Substitutions in a minibinder against a bacterial endonuclease

The target is a bacterial endonuclease, or possibly a single domain of one.

Target sequence: MSNQYFVYIMTFAGNPVLYTGVTNNLKHRAVKHREKLADGFTKKSNMTKLVYFETCEDVNEAISKEKQIKEDSRQKKLGLIQPMNPEWIDLYENL

Starting binder sequence: QSPVSALRRLARGRTARILVRTYRRVVRRNRRRGSPAPGGFDPSAFIREASRAIERAGIEFDAELADLVPDAARLLLRLARAQ

Modelled complex:
Amino acid sequence: MSNQYFVYIMTFAGNPVLYTGVTNNLKHRAVKHREKLADGFTKKSNMTKLVYFETCEDVNEAISKEKQIKEDSRQKKLGLIQPMNPEWIDLYENL
Amino acid sequence: QSPVSALRRLARGRTARILVRTYRRVVRRNRRRGSPAPGGFDPSAFIREASRAIERAGIEFDAELADLVPDAARLLLRLARAQ
């Protein structure tokens, strides 16, 4: 039983589009994204990257943060990513 | 419109059953504690309890449920205030 929620930002190679989500199992969610791409187009450009996440112990707080970040501009989302992941690496590799 | 039928219209299958069971549990608990909330319904408590029940059922709490569960809480609150 987990008391942890994750609000995260993912993108693709080249960082073209940022998408926000929430999960109670970040490792499982990241693996699911990778497995779905392996079944689709075979091009390397379809690889997803986990570029930002934060943790919440309260589900109400996690829901609020996900909504706020989802509504944020690209520039505001970059403000979240840059301090913790200036090289835009896939953070899943270091979990 | 009853809260149970409203939840079943909002959600499907296992998720609907979890939301209904959670609603009943939260209402029963609030009656025992003499909750001051109008209609005896606390949306934040419902969201926490539903999320825990979803986890116990082995269902990932994801972005779809992060929309659905609060929508259910708002619907239930609206119905409680209409009484």

All the structures and effects described here come from computation, and none has been measured by experiment.

1. The A63F candidate is set against the incumbent, meaning the best design so far (here the starting binder), and its predicted binding is far inferior. In the binder's fourth helix, A63 only grazes target V22 and E66. With phenylalanine there, the binder has no reliable placement on the target. A light contact need not mean spare room, and the ring is probably too large for this spot.

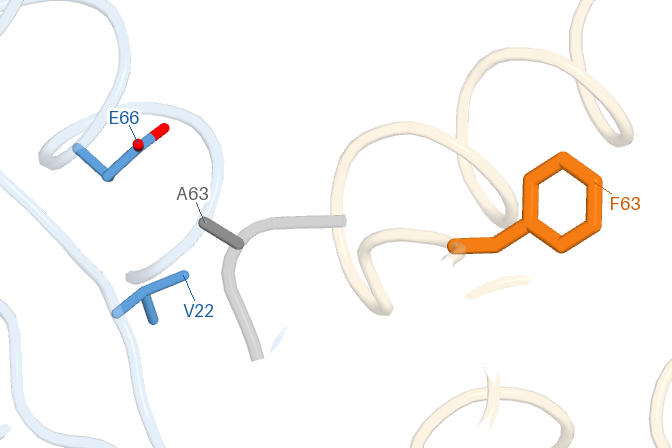
A63F beside target V22 and E66, with the old side chain in gray, the new one in orange and target residues in blue. Throughout, dashed lines are the polar contacts of just the one model drawn; the text goes by what most predictions agree on, which may be fewer bonds.

2. For R48H+E60L+D62L, the predicted outcome is a large loss of affinity. In the incumbent, R48 of the third helix forms a salt bridge with target D58 and rests against target V59. Binder loop residues E60 and D62 both pair with target R29, and E60 also hydrogen-bonds to target T23. The candidate yields no trustworthy complex. Leucine has no charge and histidine is mostly neutral, so lost charge pairing is a likely cause, though the blame cannot be divided among the substitutions.

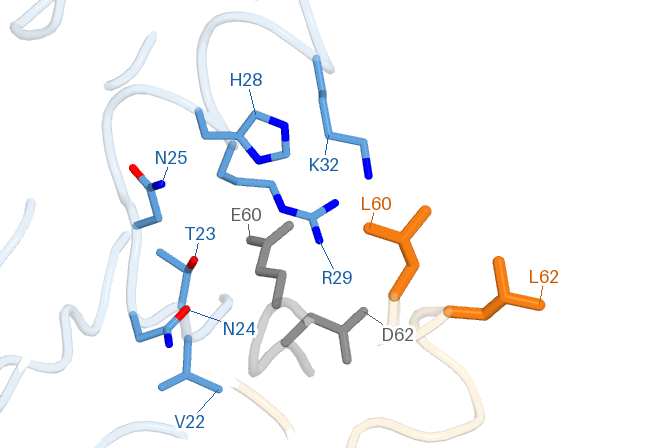
E60L and D62L, with target T23, H28, R29 and K32 among the surrounding residues.

3. When it comes to D62I, modelled binding gets much worse. This time only the binder's loop aspartate changes, giving up its salt bridge to target R29, and no dependable binding position emerges. Isoleucine can neither balance arginine's charge nor accept hydrogen bonds through its side chain. Aspartate may also help shape the loop just ahead of the fourth helix.

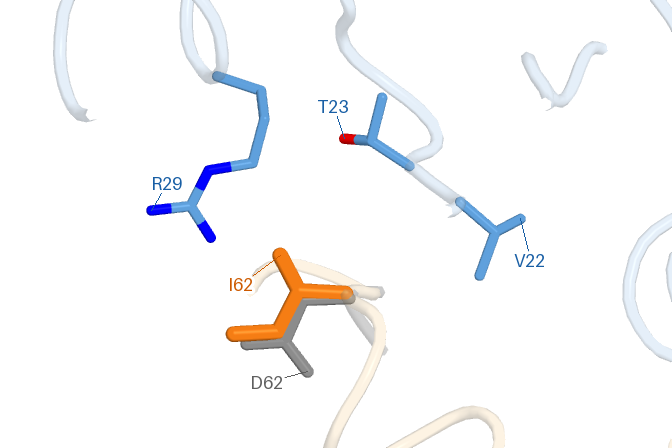
D62I near target V22, T23 and R29.

4. P70A in the binder strengthens predicted binding. The proline, in the fourth helix, lies against target I63, whereas alanine only brushes target I63 and K67. The new packing appears elsewhere: binder E55 meets target Y5, binder F61 meets target V22, and binder A66 meets target I63, although binder E60 loses its hydrogen bond to target T23. Proline constrains the backbone and lacks an amide hydrogen, so removing it may let the helix settle more closely. P70A is carried forward.

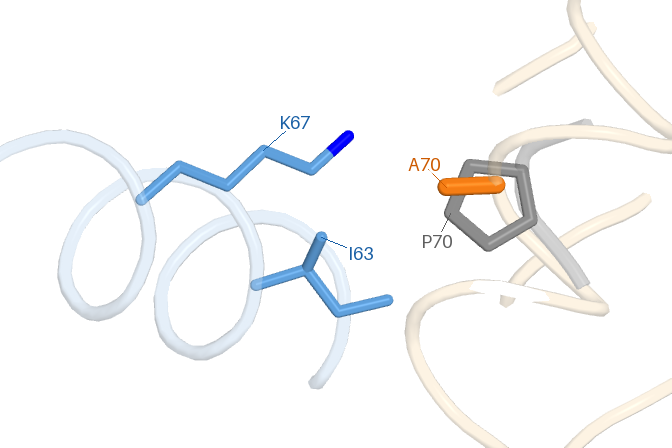
P70A alongside target I63 and K67.

5. S44A is computed to be roughly neutral for binding. This third-helix residue hydrogen-bonds to target N60 through its backbone, and alanine keeps that bond. The serine hydroxyl therefore seems to contribute little, which shows why it pays to ask which atoms make a contact. The incumbent retains S44.

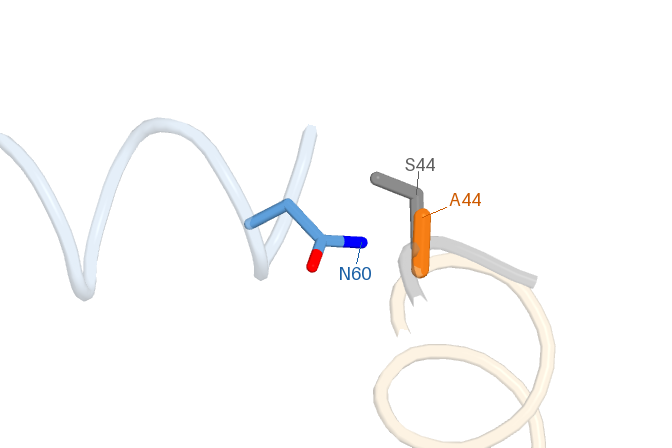
S44A next to target N60.

6. Introduced into the incumbent, S51R produces a large predicted loss in binding. The small serine of the third helix sits against target V59, and the arginine candidate cannot be placed with any certainty. Arginine is long and its charge needs water or a partner, so a close approach to valine plausibly offers it neither space nor suitable chemistry.

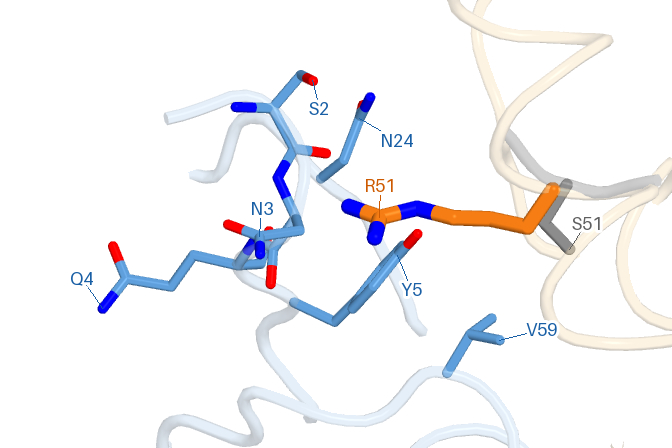
S51R among target residues including N3, Y5, N24 and V59.

7. Compared with the incumbent, S51N+F61L+A70E has inferior predicted binding. Binder N51 trades serine's contact with target V59 for a hydrogen bond to target N60 and packing against target I63. In the loop, binder L61 still touches target T23, N24 and V59 and adds I63, but lacks phenylalanine's contacts with target Y5 and V22. Binder E70 forms a salt bridge to target K67, which alanine only skimmed. Meanwhile, binder R52 takes over target D58 from R48, and binder S44 and I47 lose their contacts with target N60. The new polar bonds apparently fail to offset the missing ring and rearranged helix contacts, but no substitution is tested alone.

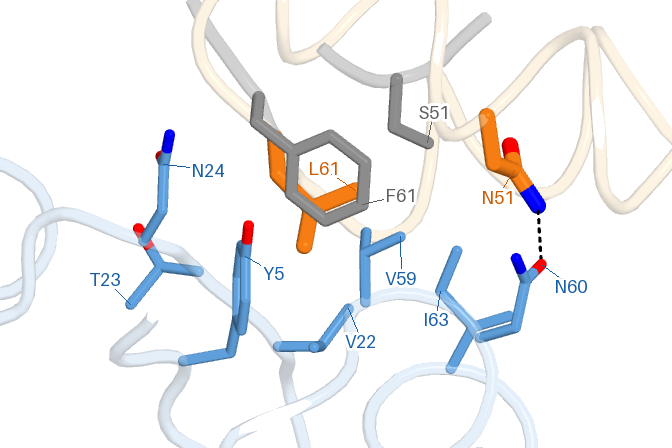
F61L and S51N, with target Y5, V22, N24, V59, N60 and I63.

8. The expected result of D67Y is a steep drop in affinity. Binder D67, in the fourth helix, lies near the similarly negative target E66, so removing its charge might seem helpful. Yet the tyrosine candidate has no convincing bound arrangement. The contacts do not explain this, although the bulk of the ring may cost more than relieving the repulsion gains.

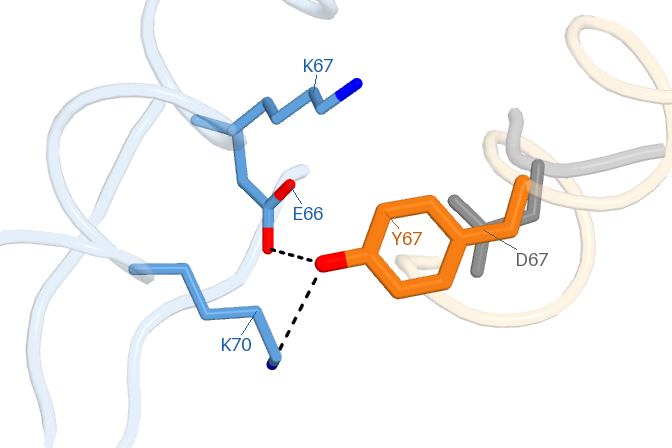
D67Y near target E66, K67 and K70.

9. With L65I, predicted binding gets better. Neither leucine nor isoleucine at this fourth-helix position makes a lasting contact with the target, so the interface offers no direct explanation. Isoleucine branches closer to the backbone and might alter the binder's own packing, but that is conjecture. The incumbent now carries L65I+P70A.

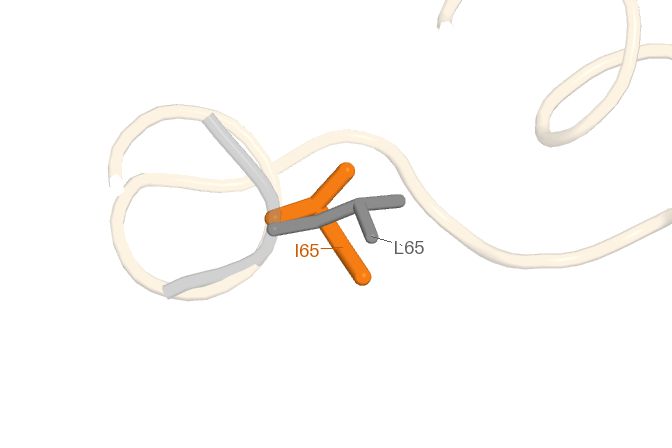
L65I, with no target residue close enough to be drawn.

10. In the binder, I47Q+E60W+D62V greatly weakens modelled binding. The incumbent's I47, in the third helix, leans on target N60. Its E60 now forms salt bridges with target R29 and K32, while its D62 both pairs with and lies against R29. No credible complex is obtained for the candidate. Replacing both acids with hydrophobic residues probably leaves this positive patch without partners, consistent with D62I, though the separate effects are unknown.

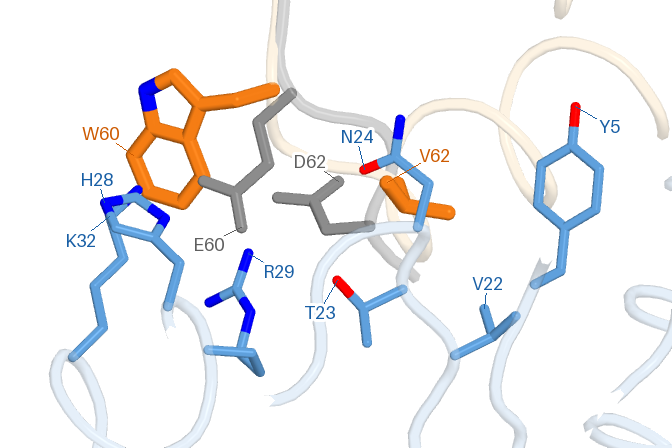
E60W and D62V, with target residues including H28, R29 and K32.

11. Weighed against the incumbent, F61M+D62P+A70L is predicted to bind less well. Originally, binder F61 nestles among target Y5, V22, N24, V59 and I63, with backbone hydrogen bonds to target T23 and N24. Binder D62 holds target R29, and binder A70 just reaches target I63. The candidate sits differently: its M61 touches target V17, its P62 grazes target K70, and its L70 lies against target F12, H33 and T48. These contacts belong to another binding mode, so they say little about how each residue would fit the original site.

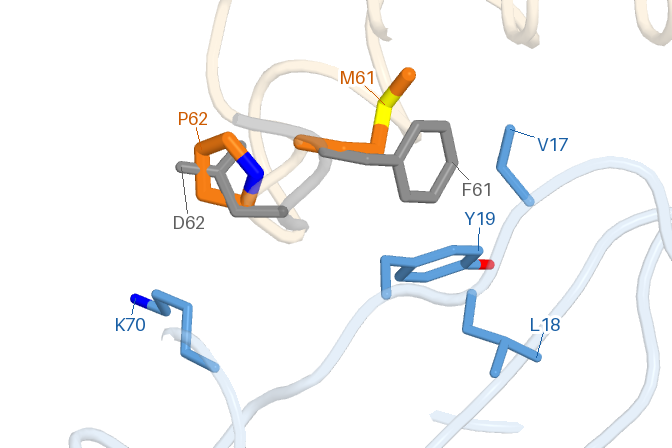
F61M and D62P, shown with target V17, L18, Y19 and K70.

12. For I47S, the computed outcome is a loss of affinity. Serine replaces isoleucine's packing against target N60 with a hydrogen bond to the same residue, while binder F61 and A66 both lose contact with target I63. A polar neighbor does not always call for a polar partner. Here, isoleucine's shape may help seat the rest of the interface.

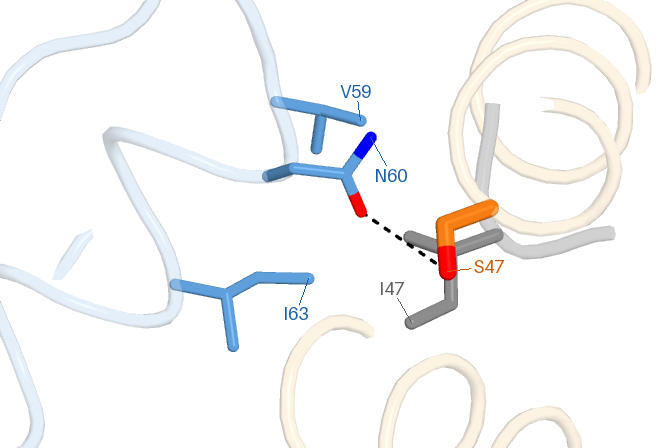
I47S beside target V59, N60 and I63.

13. As for S44G+R48K+A66L, predicted binding gets worse, and the binder adopts a different placement. Its G44 has no persistent contact, whereas serine had a backbone bond to target N60. Its K48 merely skims target P16, without arginine's hold on target D58 and V59. Its L66 meets target M10, F12 and Y19, whereas alanine rested on target I63. Glycine may loosen the helix, or leucine may crowd the original site, but these possibilities cannot be separated.

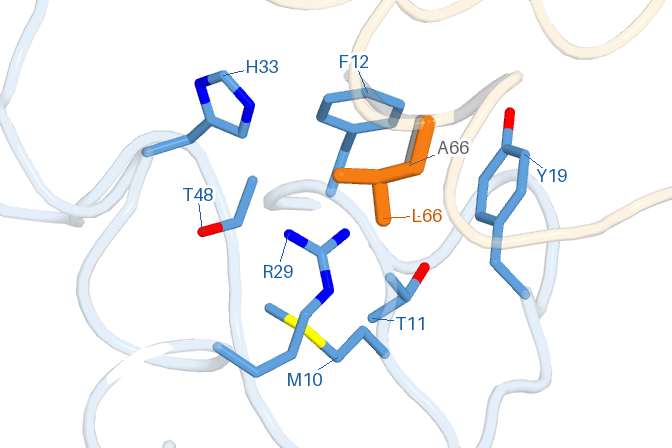
A66L with target residues including M10, F12 and Y19.

14. I47Y is predicted to be strongly unfavorable for binding. In place of the isoleucine that rests on target N60, the binder has a longer, rigid aromatic side chain, and its position on the target becomes uncertain. Together with I47S, this suggests a fairly narrow preference in size and shape, with serine filling too little space and tyrosine demanding too much.

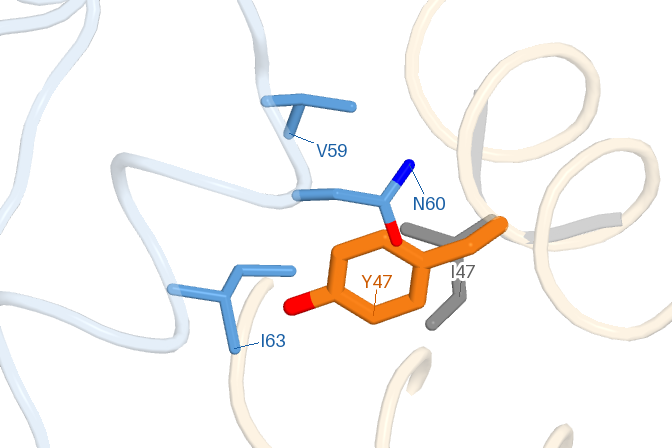
I47Y near target V59, N60 and I63.

15. Added to the incumbent, E55R+E60D+D62V causes a large loss in computed binding. Binder E55, in the third helix, had both hydrogen-bonded to and lain against target Y5, while the two loop acids engaged target R29 and, through E60, target K32. The candidate has no well-supported bound structure. E60D keeps the charge but shortens its reach, E55R reverses a charge, and D62V removes one. Given D62I, the valine might be enough to explain the loss, so the other two cannot be judged individually.

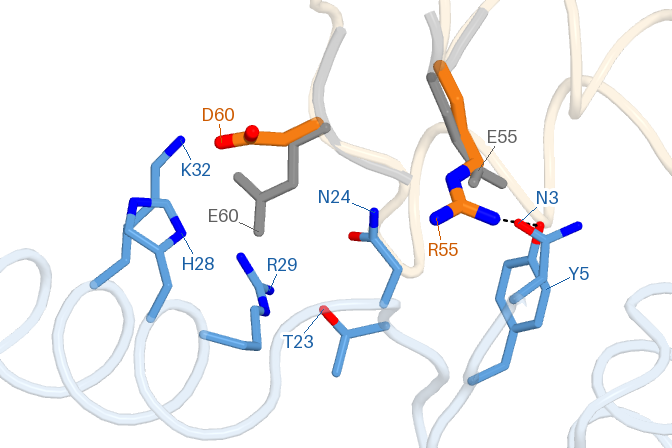
E55R and E60D, with target Y5, N24, R29 and K32 among the residues drawn.

16. Set against the incumbent, S44E+S51T+A63S shows superior predicted binding. Binder E44 keeps the backbone bond to target N60 and adds packing against it. Binder T51, a methyl group larger than serine, retains target V59 and also reaches target Y5. Binder S63 preserves the backbone-to-backbone bond that alanine makes with target V22 in the incumbent, while its hydroxyl bonds to the V22 backbone and to target E66. Binder E55 also gains a hydrogen bond to target N24. These additions seem to extend the existing fit, though none can take the credit alone. All three are carried forward.

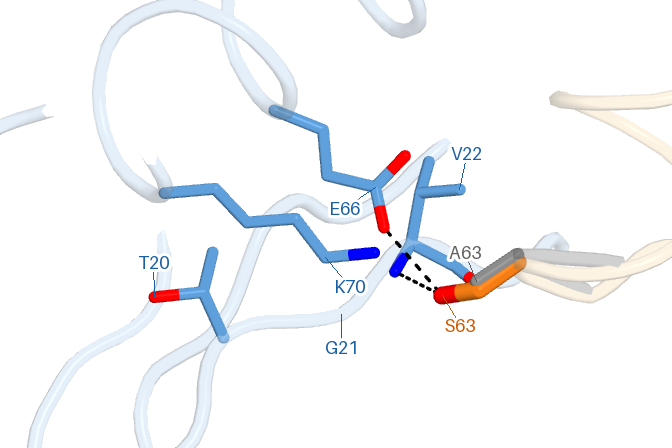
A63S with target T20, G21, V22, E66 and K70.

The best design overall is S44E+S51T+A63S+L65I+P70A. It is predicted to bind far better than the starting binder, and its interface is modelled with confidence.

Final binder sequence: QSPVSALRRLARGRTARILVRTYRRVVRRNRRRGSPAPGGFDPEAFIREATRAIERAGIEFDSEIADLVADAARLLLRLARAQ

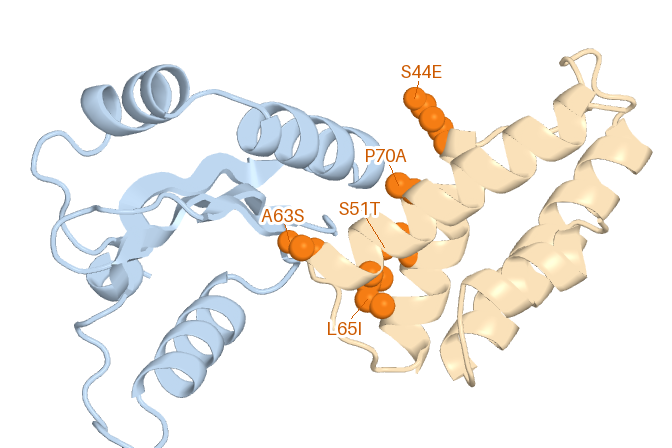
The whole final complex, with the target in pale blue, the binder in pale orange and side chains that differ from the start as orange spheres.

The predictions favor a binder loop that combines an aromatic anchor with acidic neighbors. Binder F61 lies among target Y5, V22, T23, N24 and V59 and bonds to T23 and N24 through its backbone. Binder E60 pairs with target R29 and K32 and hydrogen-bonds to target H28. Binder D62 is worth keeping too: its earlier salt bridge is not among the final contacts, but every candidate that replaces it fares worse.

Along the binder's third helix, the favored side chains are a medium-sized hydrophobic one at 47 against target N60, arginine at 48 for target D58, a compact threonine at 51 for target Y5 and V59, and glutamate at 55 for target Y5 and N24. Position 44 bonds through its backbone and accepts serine, alanine or glutamate. In the fourth helix, the predictions favor small residues facing the target: serine at 63 for target V22 and E66, alanine at 66 for target I63, and alanine over proline at 70. Isoleucine is preferred to leucine at 65, for reasons the contacts do not reveal.

The changes to avoid, as predicted, are bulky replacements at binder positions 47, 51, 63 and 67, shrinking I47 to serine, and stripping the loop of its negative charge. A new hydrogen bond or salt bridge appears most useful when the surrounding packing stays intact.